# Designing an antibody Fv against gamma-glutamylcyclotransferase

The target is gamma-glutamylcyclotransferase from Pseudomonadota: MNDRLFVYGTLLPGSPHPLARRLAAESDDLGPAQVPGLLYDLGGYPGLRHQPGTPARVQGRLLRLHDPGRSLPWLDAYEGCSPRDPRPHEYRRVELPVQTAQGDRVTAWAWLWQGLPRGRLIAGGDWLASVSRGES

The starting Fv, numbered sequentially along each chain: VH: QVQLQQPGAELVKPGASVKLSCKASGYTSTYYNMNWVKQRPGQGLEWIGNIISYEDETHYNEKFKNKATLTVDTSSSTAYMQLSSLTSDDSAVYYCANYDTYDGYWGQGTLVTVSA VL: DIVMTQAAPSVPVTPGESVSISCRSSKSLVLTKGGTFLYWFLQRPGQSPQLLIYRASNRYSGVPDRFSGSGSGTAFTLRISRVEAEDVGVYYCLQDTRYPDTFGAGTKLELK

In silico complex, binder last:
């Protein structure tokens, strides 16, 4: 089972969300990473639309889960895509290639937004930077 | 500051076509997500469709998919809506608008009058 | 299609009174993680619509604090305290959760 995880939103290290602390305790932070795509502010939380051919990049971090069999189920529940969550799911967990700061390409789990491309497009694809600059 | 500029009025004959423009200024990231809205005199607002150039997507209200064609010219920051086969039912004010869960900007609207 | 219902076509009000305008959706507008794609616009006579409230309860910059939005799921309310003459116009709710985007039919605020 793949133990690599790409996070880009409310679960980032440094996020105030309580579950970001839980994830930090269950993983090692492998450093900055990015994926090609568009990042939307959906009303205080982000959605990633993966687009391999776009020049736009979404900024995040690559994590190594200590036990993916333990962590992935509660992460899916948080993202609303566990087997018990009603369909259709707003997010989908996929494996995708992630570019690390060292220039490596690593396949990692990520949650992709399945809804409409509505909401505010986050220029630069950097969730924490957008939140620290306020809602404007 | 975001601004959406539309011509004030168009007088057209039944059966003709008209191409309405909406010139955007002050956008950086969202000026290519343009919605078009119809309002007949004394009536409510009706969504026609939108065009999202950075997603390469155009969506239409089913009611208008054979009436309206949405395009953008990115070099001039101008969105267009072409209305075809005009009838008196098409006489209305047509707005362009951008709304993104945090903001909502509207043009001043173009009054289209279809008259023999 | 999500149907947006504003049950009152008009509301007469005396200046200084408070008023509530309701909007109901045929489906929930609240996403799993709490995002809400509900807006309130005011269209004053002879003008284009202007934004009052975004994400159901957030007052847009420059909108007086006598305007407030509330609600969740399928039921939403715009409250106007201490109505002034400049508040006259038609109030619309809008959702953009699902295509097609849909407006309520509007509620006209009139001074009596």

All structures and outcomes here are computed predictions, not measurements.

## Mutant 1

Heavy-chain D100I with light-chain R98Q reduces predicted target engagement relative to the starting design. Asp100, in CDR-H3, makes a salt bridge and a backbone hydrogen bond with target Arg120; isoleucine gives these up and lies against Arg118 instead. Position 98 only grazes the target, so the CDR-H3 change is the likelier cause.

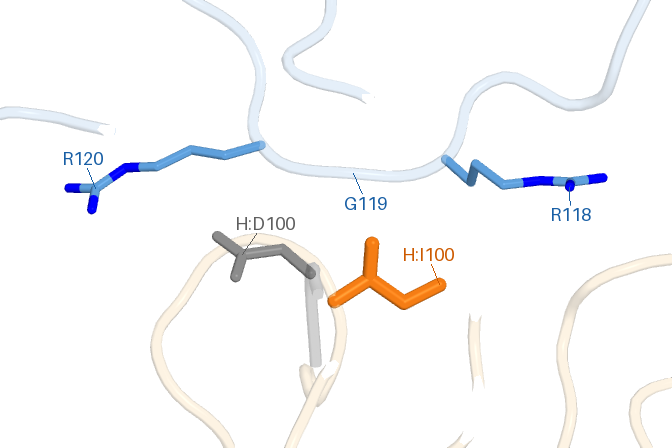
Heavy-chain D100I beside target Arg118, Gly119 and Arg120, with the old side chain gray, the new one orange and the target blue. The close-ups each come from a single predicted structure, whose polar contacts are dashed; the text goes by what most predictions agree on, which may be fewer bonds.

## Mutant 2

With light-chain G35S and T97L, predicted affinity improves, and this becomes the running best. In CDR-L1, Gly35 hydrogen-bonds through its backbone to target Tyr45. Serine instead rests against that ring and bonds to the target's Leu42 backbone. Position 97 hardly reaches the target, so serine plausibly supplies the gain.

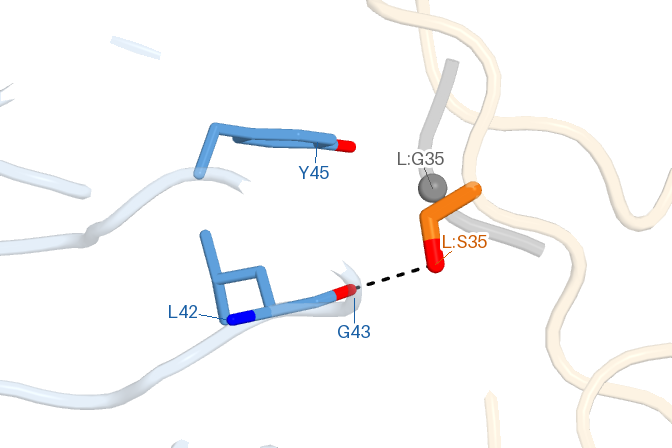
Light-chain G35S with target Leu42, Gly43 and Tyr45.

## Mutant 3

Under heavy-chain D103S and light-chain T32N, the predicted interface becomes neither stronger nor weaker, and the running best stands. Serine trades Asp103's salt bridge with target Arg120 for a hydrogen bond, while Asn32 preserves threonine's backbone bond to target Glu90. Small, neutral polar groups appear adequate here.

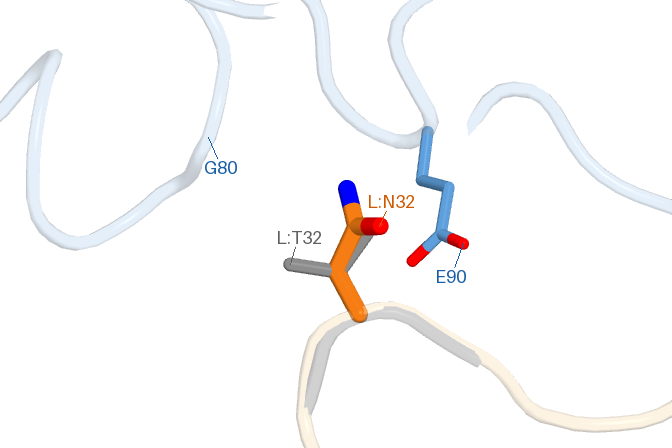
Light-chain T32N with target Gly80 and Glu90.

## Mutant 4

The model suggests that heavy-chain E55L and Y102R leave affinity far lower than before. Glu55, in CDR-H2, pairs with target Arg49 and hydrogen-bonds to Tyr40 and Gln51, which leucine cannot do. Arg102 loses tyrosine's bonds to target Asp41 and the Gly44 backbone, and brings positive charge near Arg120. Either replacement could be costly.

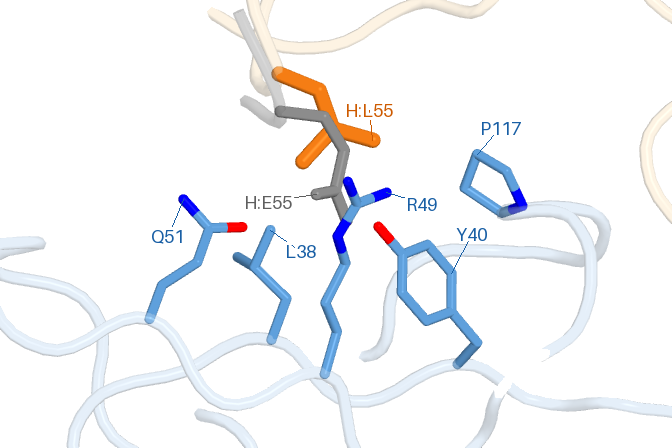
Heavy-chain E55L with target Leu38, Tyr40, Arg49, Gln51 and Pro117.

## Mutant 5

Heavy-chain Y54D with E57Y sharply reduces predicted engagement. The replacements remove a ring that lies against target Leu121 and a carboxylate that pairs with target Arg49. The complex cannot be modelled reliably, so the new contacts are unknown.

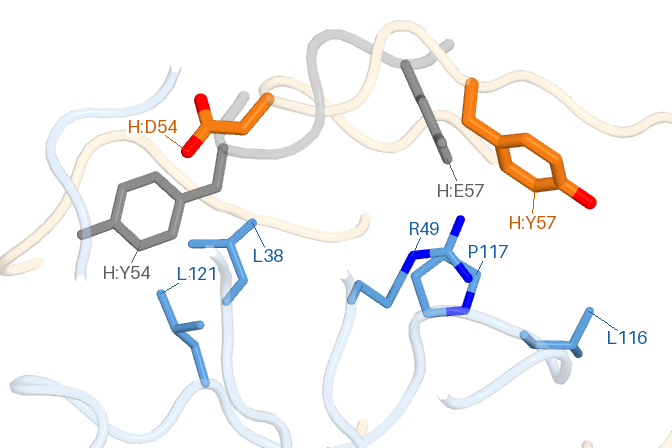
Heavy-chain Y54D and E57Y with target Leu38, Arg49, Leu116, Pro117 and Leu121.

## Mutant 6

With heavy-chain E55F and light-chain L97I, predicted affinity falls far below the running best. Phenylalanine touches target Tyr40, Arg49 and Gln51 but forms none of glutamate's polar bonds, while position 97 stays peripheral. As with leucine, hydrophobic contact seems a poor substitute for Glu55's network.

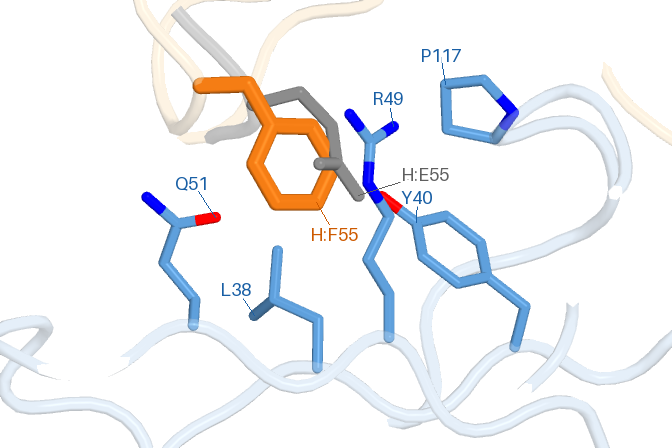
Heavy-chain E55F with target Leu38, Tyr40, Arg49, Gln51 and Pro117.

## Mutant 7

Under heavy-chain Y31E and light-chain D96G, the predicted interface becomes stronger, and both are carried forward. Position 31 makes no lasting contact either way, and glycine gives up Asp96's salt bridge to target Arg118. However, heavy-chain Tyr99 now meets Arg118, and Thr101 bonds to the target's Arg120 backbone. Removing the aspartate may let CDR-H3 settle better.

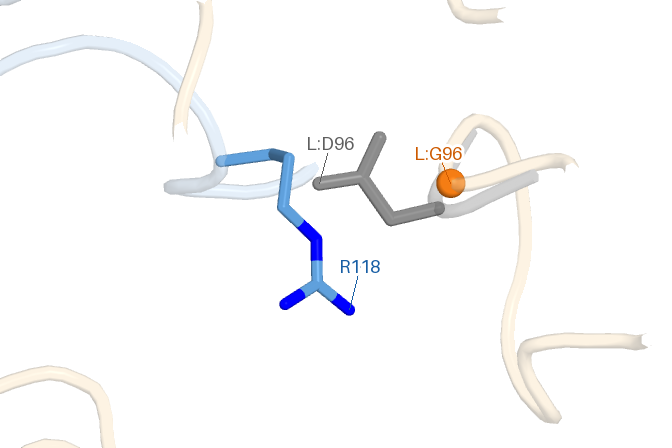
Light-chain D96G with target Arg118.

## Mutant 8

The model suggests that heavy-chain Y54W and light-chain K33W lower affinity. Trp54 keeps tyrosine's contacts with target Leu38, Tyr40 and Leu121, adding a hydrogen bond to Tyr40. Trp33 still lies against target Tyr45 and Tyr78 but loses lysine's salt bridge to Glu79, the more evident cost.

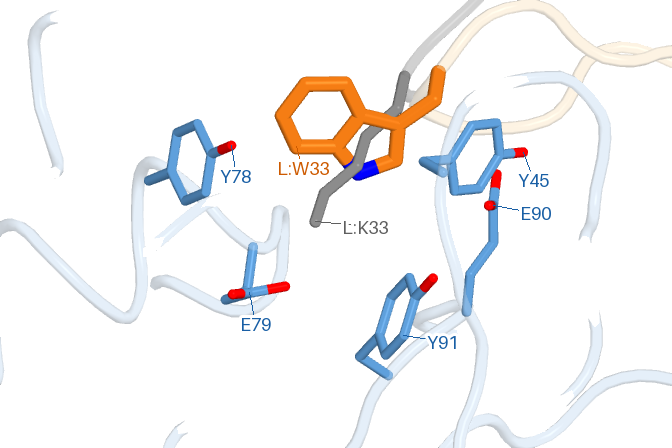
Light-chain K33W with target Tyr45, Tyr78, Glu79, Glu90 and Tyr91.

## Mutant 9

Heavy-chain D100I with light-chain L31F greatly reduces predicted engagement. Isoleucine removes the charge facing target Arg120, and phenylalanine adds bulk where Leu31 fits against target Glu90 and Trp113. No dependable binding arrangement emerges, so contacts cannot apportion the loss.

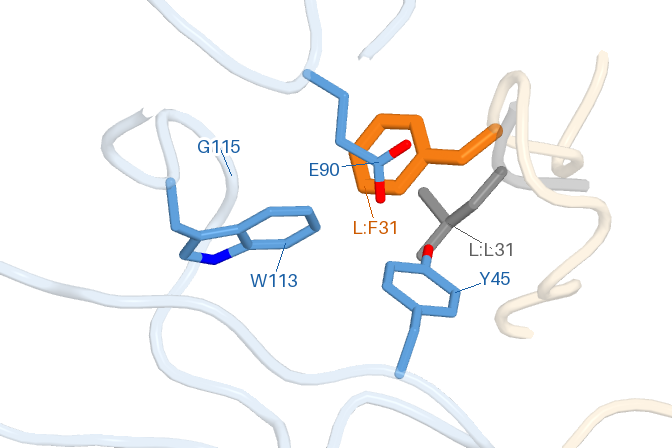
Light-chain L31F with target Tyr45, Glu90, Trp113 and Gly115.

## Mutant 10

With heavy-chain N33P and Y102A, predicted affinity drops steeply. Proline loses Asn33's hydrogen bond to the target's Pro117 backbone. Alanine is too short to replace Tyr102 against target Asp41, Gly44 and Arg120, and neighboring CDR-H3 contacts also lapse.

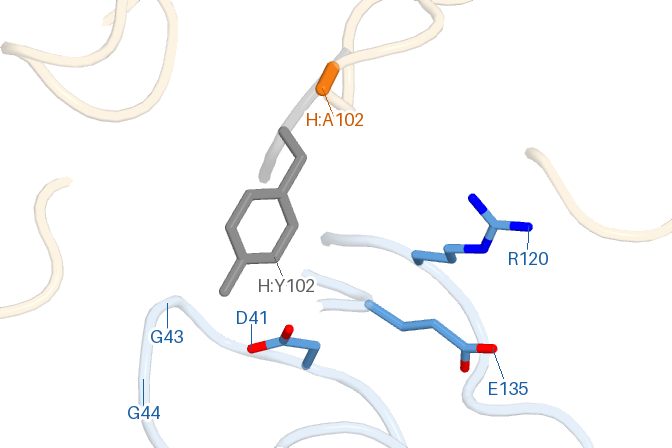
Heavy-chain Y102A with target Asp41, Gly43, Gly44, Arg120 and Glu135.

## Mutant 11

Under heavy-chain D100Q and light-chain R55W, the predicted interface becomes much weaker. The longer, neutral glutamine loses Asp100's hold on target Arg120. In CDR-L2, tryptophan extends arginine's contact with target Gly43 to Leu42 and Gly119, but heavy-chain Thr101 loses its bond to the target's Asp41 backbone. The large ring may crowd CDR-H3.

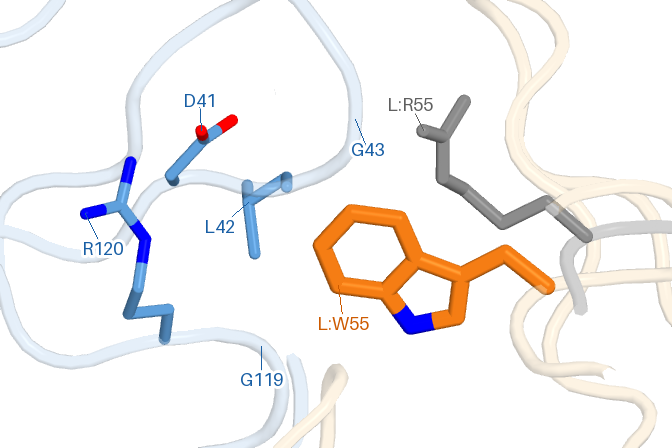
Light-chain R55W with target Asp41, Leu42, Gly43, Gly119 and Arg120.

## Mutant 12

The model suggests that heavy-chain Y102W and light-chain Y99W leave affinity lower than before. Trp102 stays against target Arg120 but exchanges tyrosine's bonds to Asp41 and Gly44 for one to the Asp41 backbone. Trp99 keeps target Leu116 and adds Pro117. The extra surface apparently does not repay the altered CDR-H3 bonding.

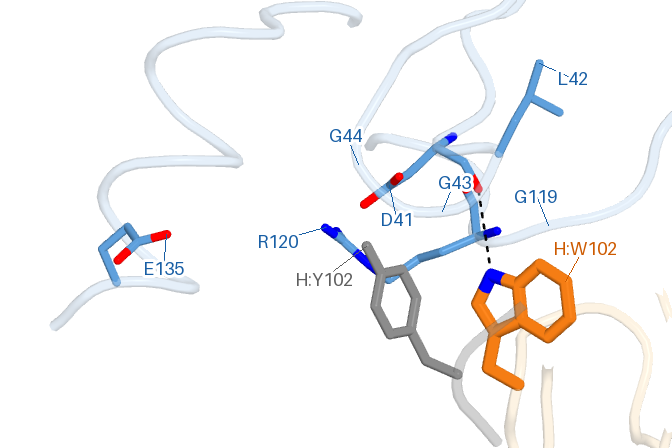
Heavy-chain Y102W with target Asp41, Leu42, Gly43, Gly44, Gly119, Arg120 and Glu135.

## Mutant 13

Heavy-chain N33A with light-chain Y39L gives predicted engagement comparable to the running best, which stays unchanged. The bond to the target's Pro117 backbone and a faint contact with Arg118 disappear, while CDR-H3 rearranges its contacts. Asn33's bond seems dispensable, suggesting that mutant 10 suffers from proline itself or from losing Tyr102.

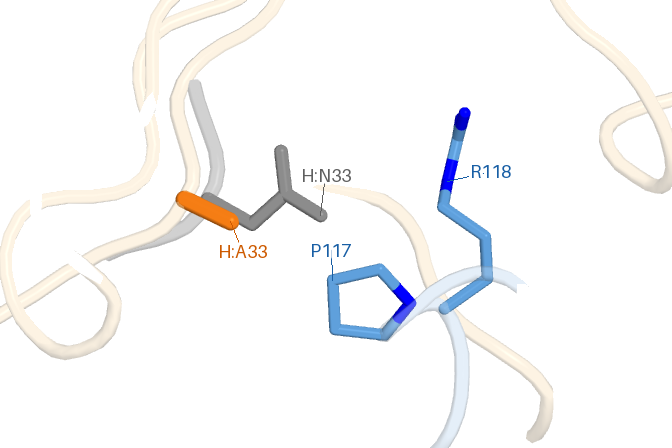
Heavy-chain N33A with target Pro117 and Arg118.

## Mutant 14

With heavy-chain Y54R and D103A, predicted affinity is greatly diminished. Arg54 keeps tyrosine's contacts and adds hydrogen bonds to target Tyr40 and the Pro117 backbone. Ala103, unlike the earlier serine, cannot bond to target Arg120, and other heavy-chain contacts with Arg118 and Arg120 lapse. Raising the binder's net charge near an arginine-rich surface may also hurt.

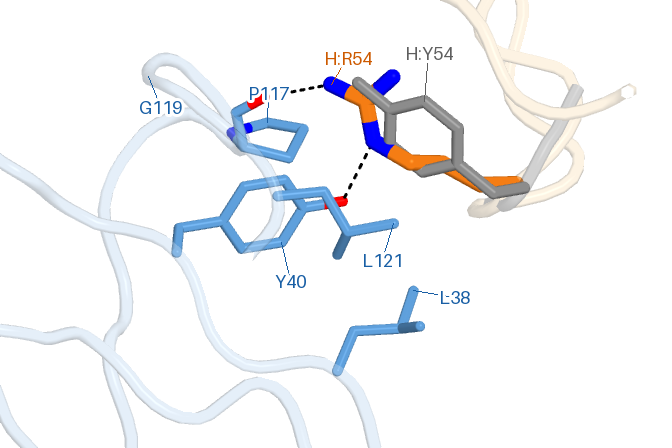
Heavy-chain Y54R with target Leu38, Tyr40, Pro117, Gly119 and Leu121.

## Mutant 15

Under heavy-chain Y99F and D100N, the predicted interface is about as strong as before, and neither is kept. Phe99 draws back from target Arg118. Asn100 still lies against target Arg120, although salt bridges from positions 100 and 103 vanish. Set beside isoleucine and glutamine, this suggests that aspartate's shape and polarity matter more than its charge.

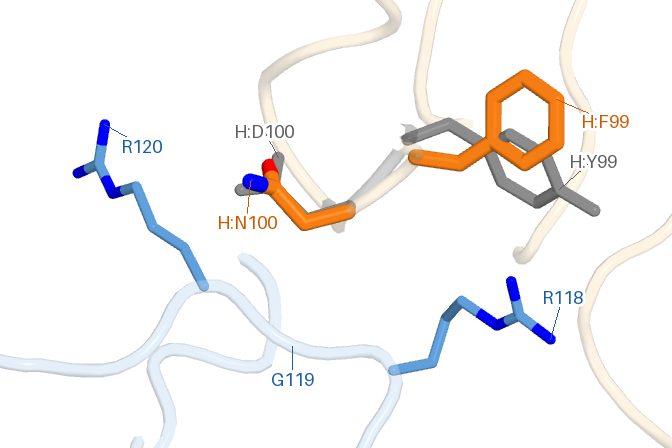
Heavy-chain D100N and Y99F with target Arg118, Gly119 and Arg120.

## Mutant 16

The model suggests that heavy-chain G104A and light-chain F37M raise affinity, and this becomes the running best. Position 104 stays clear of the target, and methionine, like phenylalanine, lies against target Arg118. Heavy-chain Thr101 gains a backbone bond with Arg118, and light-chain Ser35 a bond to the target's Gly43 backbone. A stiffer CDR-H3 or a more pliable side chain at 37 could be responsible.

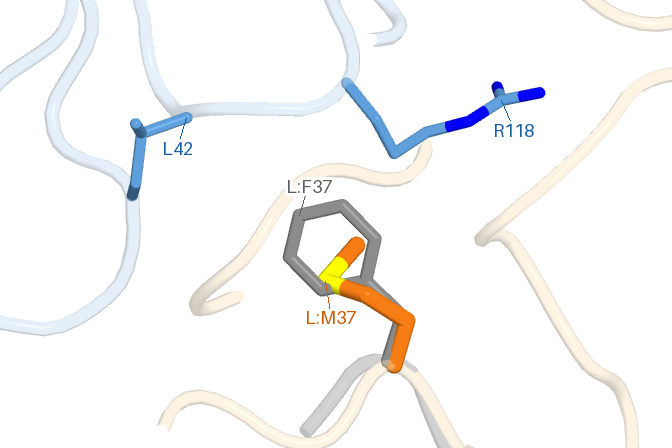
Light-chain F37M with target Leu42 and Arg118.

## Mutant 17

Light-chain S35L with R98H reduces predicted engagement. Leucine touches target Leu42 and Tyr45 but lacks serine's hydrogen bonds to the Leu42 and Gly43 backbone. Position 98 remains marginal, so losing the hydroxyl is the likelier cause.

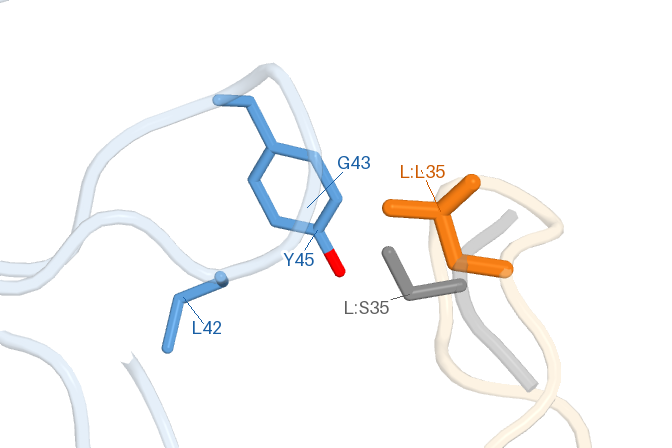
Light-chain S35L with target Leu42, Gly43 and Tyr45.

## The final design

Mutant 16 is the overall best, with a confidently modelled interface and far better predicted binding than the start. It carries heavy-chain Y31E and G104A and light-chain G35S, F37M, D96G and T97L.

Its sequence: VH: QVQLQQPGAELVKPGASVKLSCKASGYTSTEYNMNWVKQRPGQGLEWIGNIISYEDETHYNEKFKNKATLTVDTSSSTAYMQLSSLTSDDSAVYYCANYDTYDAYWGQGTLVTVSA VL: DIVMTQAAPSVPVTPGESVSISCRSSKSLVLTKGSTMLYWFLQRPGQSPQLLIYRASNRYSGVPDRFSGSGSGTAFTLRISRVEAEDVGVYYCLQGLRYPDTFGAGTKLELK

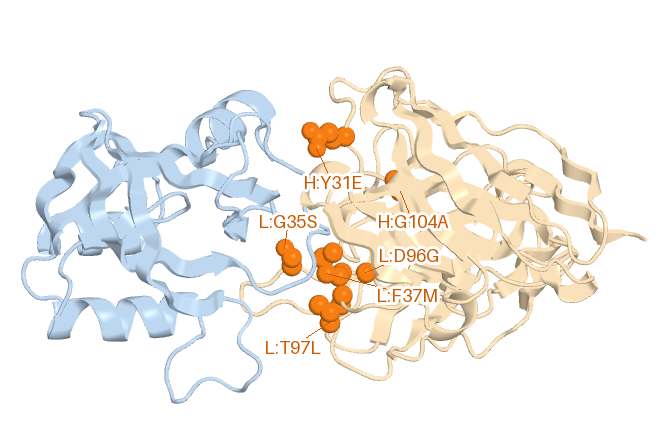
The final complex, with the target pale blue, the binder pale orange and side chains that differ from the start as orange spheres.

## What the target favors

Because replacements come in pairs, preferences at single positions are inferences. On the heavy chain, the predictions favor Glu55 to bond with target Tyr40, Arg49 and Gln51, flanked by Tyr54 on the hydrophobic patch and Glu57 beside Arg49. They favor Tyr102 reaching target Asp41 and Gly44, and short polar side chains facing Arg120: aspartate or asparagine at 100, aspartate or serine at 103. Thr101 bonds to the target backbone between these sites.

On the light chain, they favor Leu31 against target Trp113, Lys33 paired with Glu79, and a small hydrogen-bonding serine at 35. Around target Arg118, glycine at 96 and methionine at 37 accompany predicted gains, with Asp101 supplying a salt bridge.

The predictions argue against hydrophobic replacements at heavy-chain 55 and 100 or light-chain 35, against added positive charge near the target's arginines, and against bulky rings that gain surface while polar bonds are lost.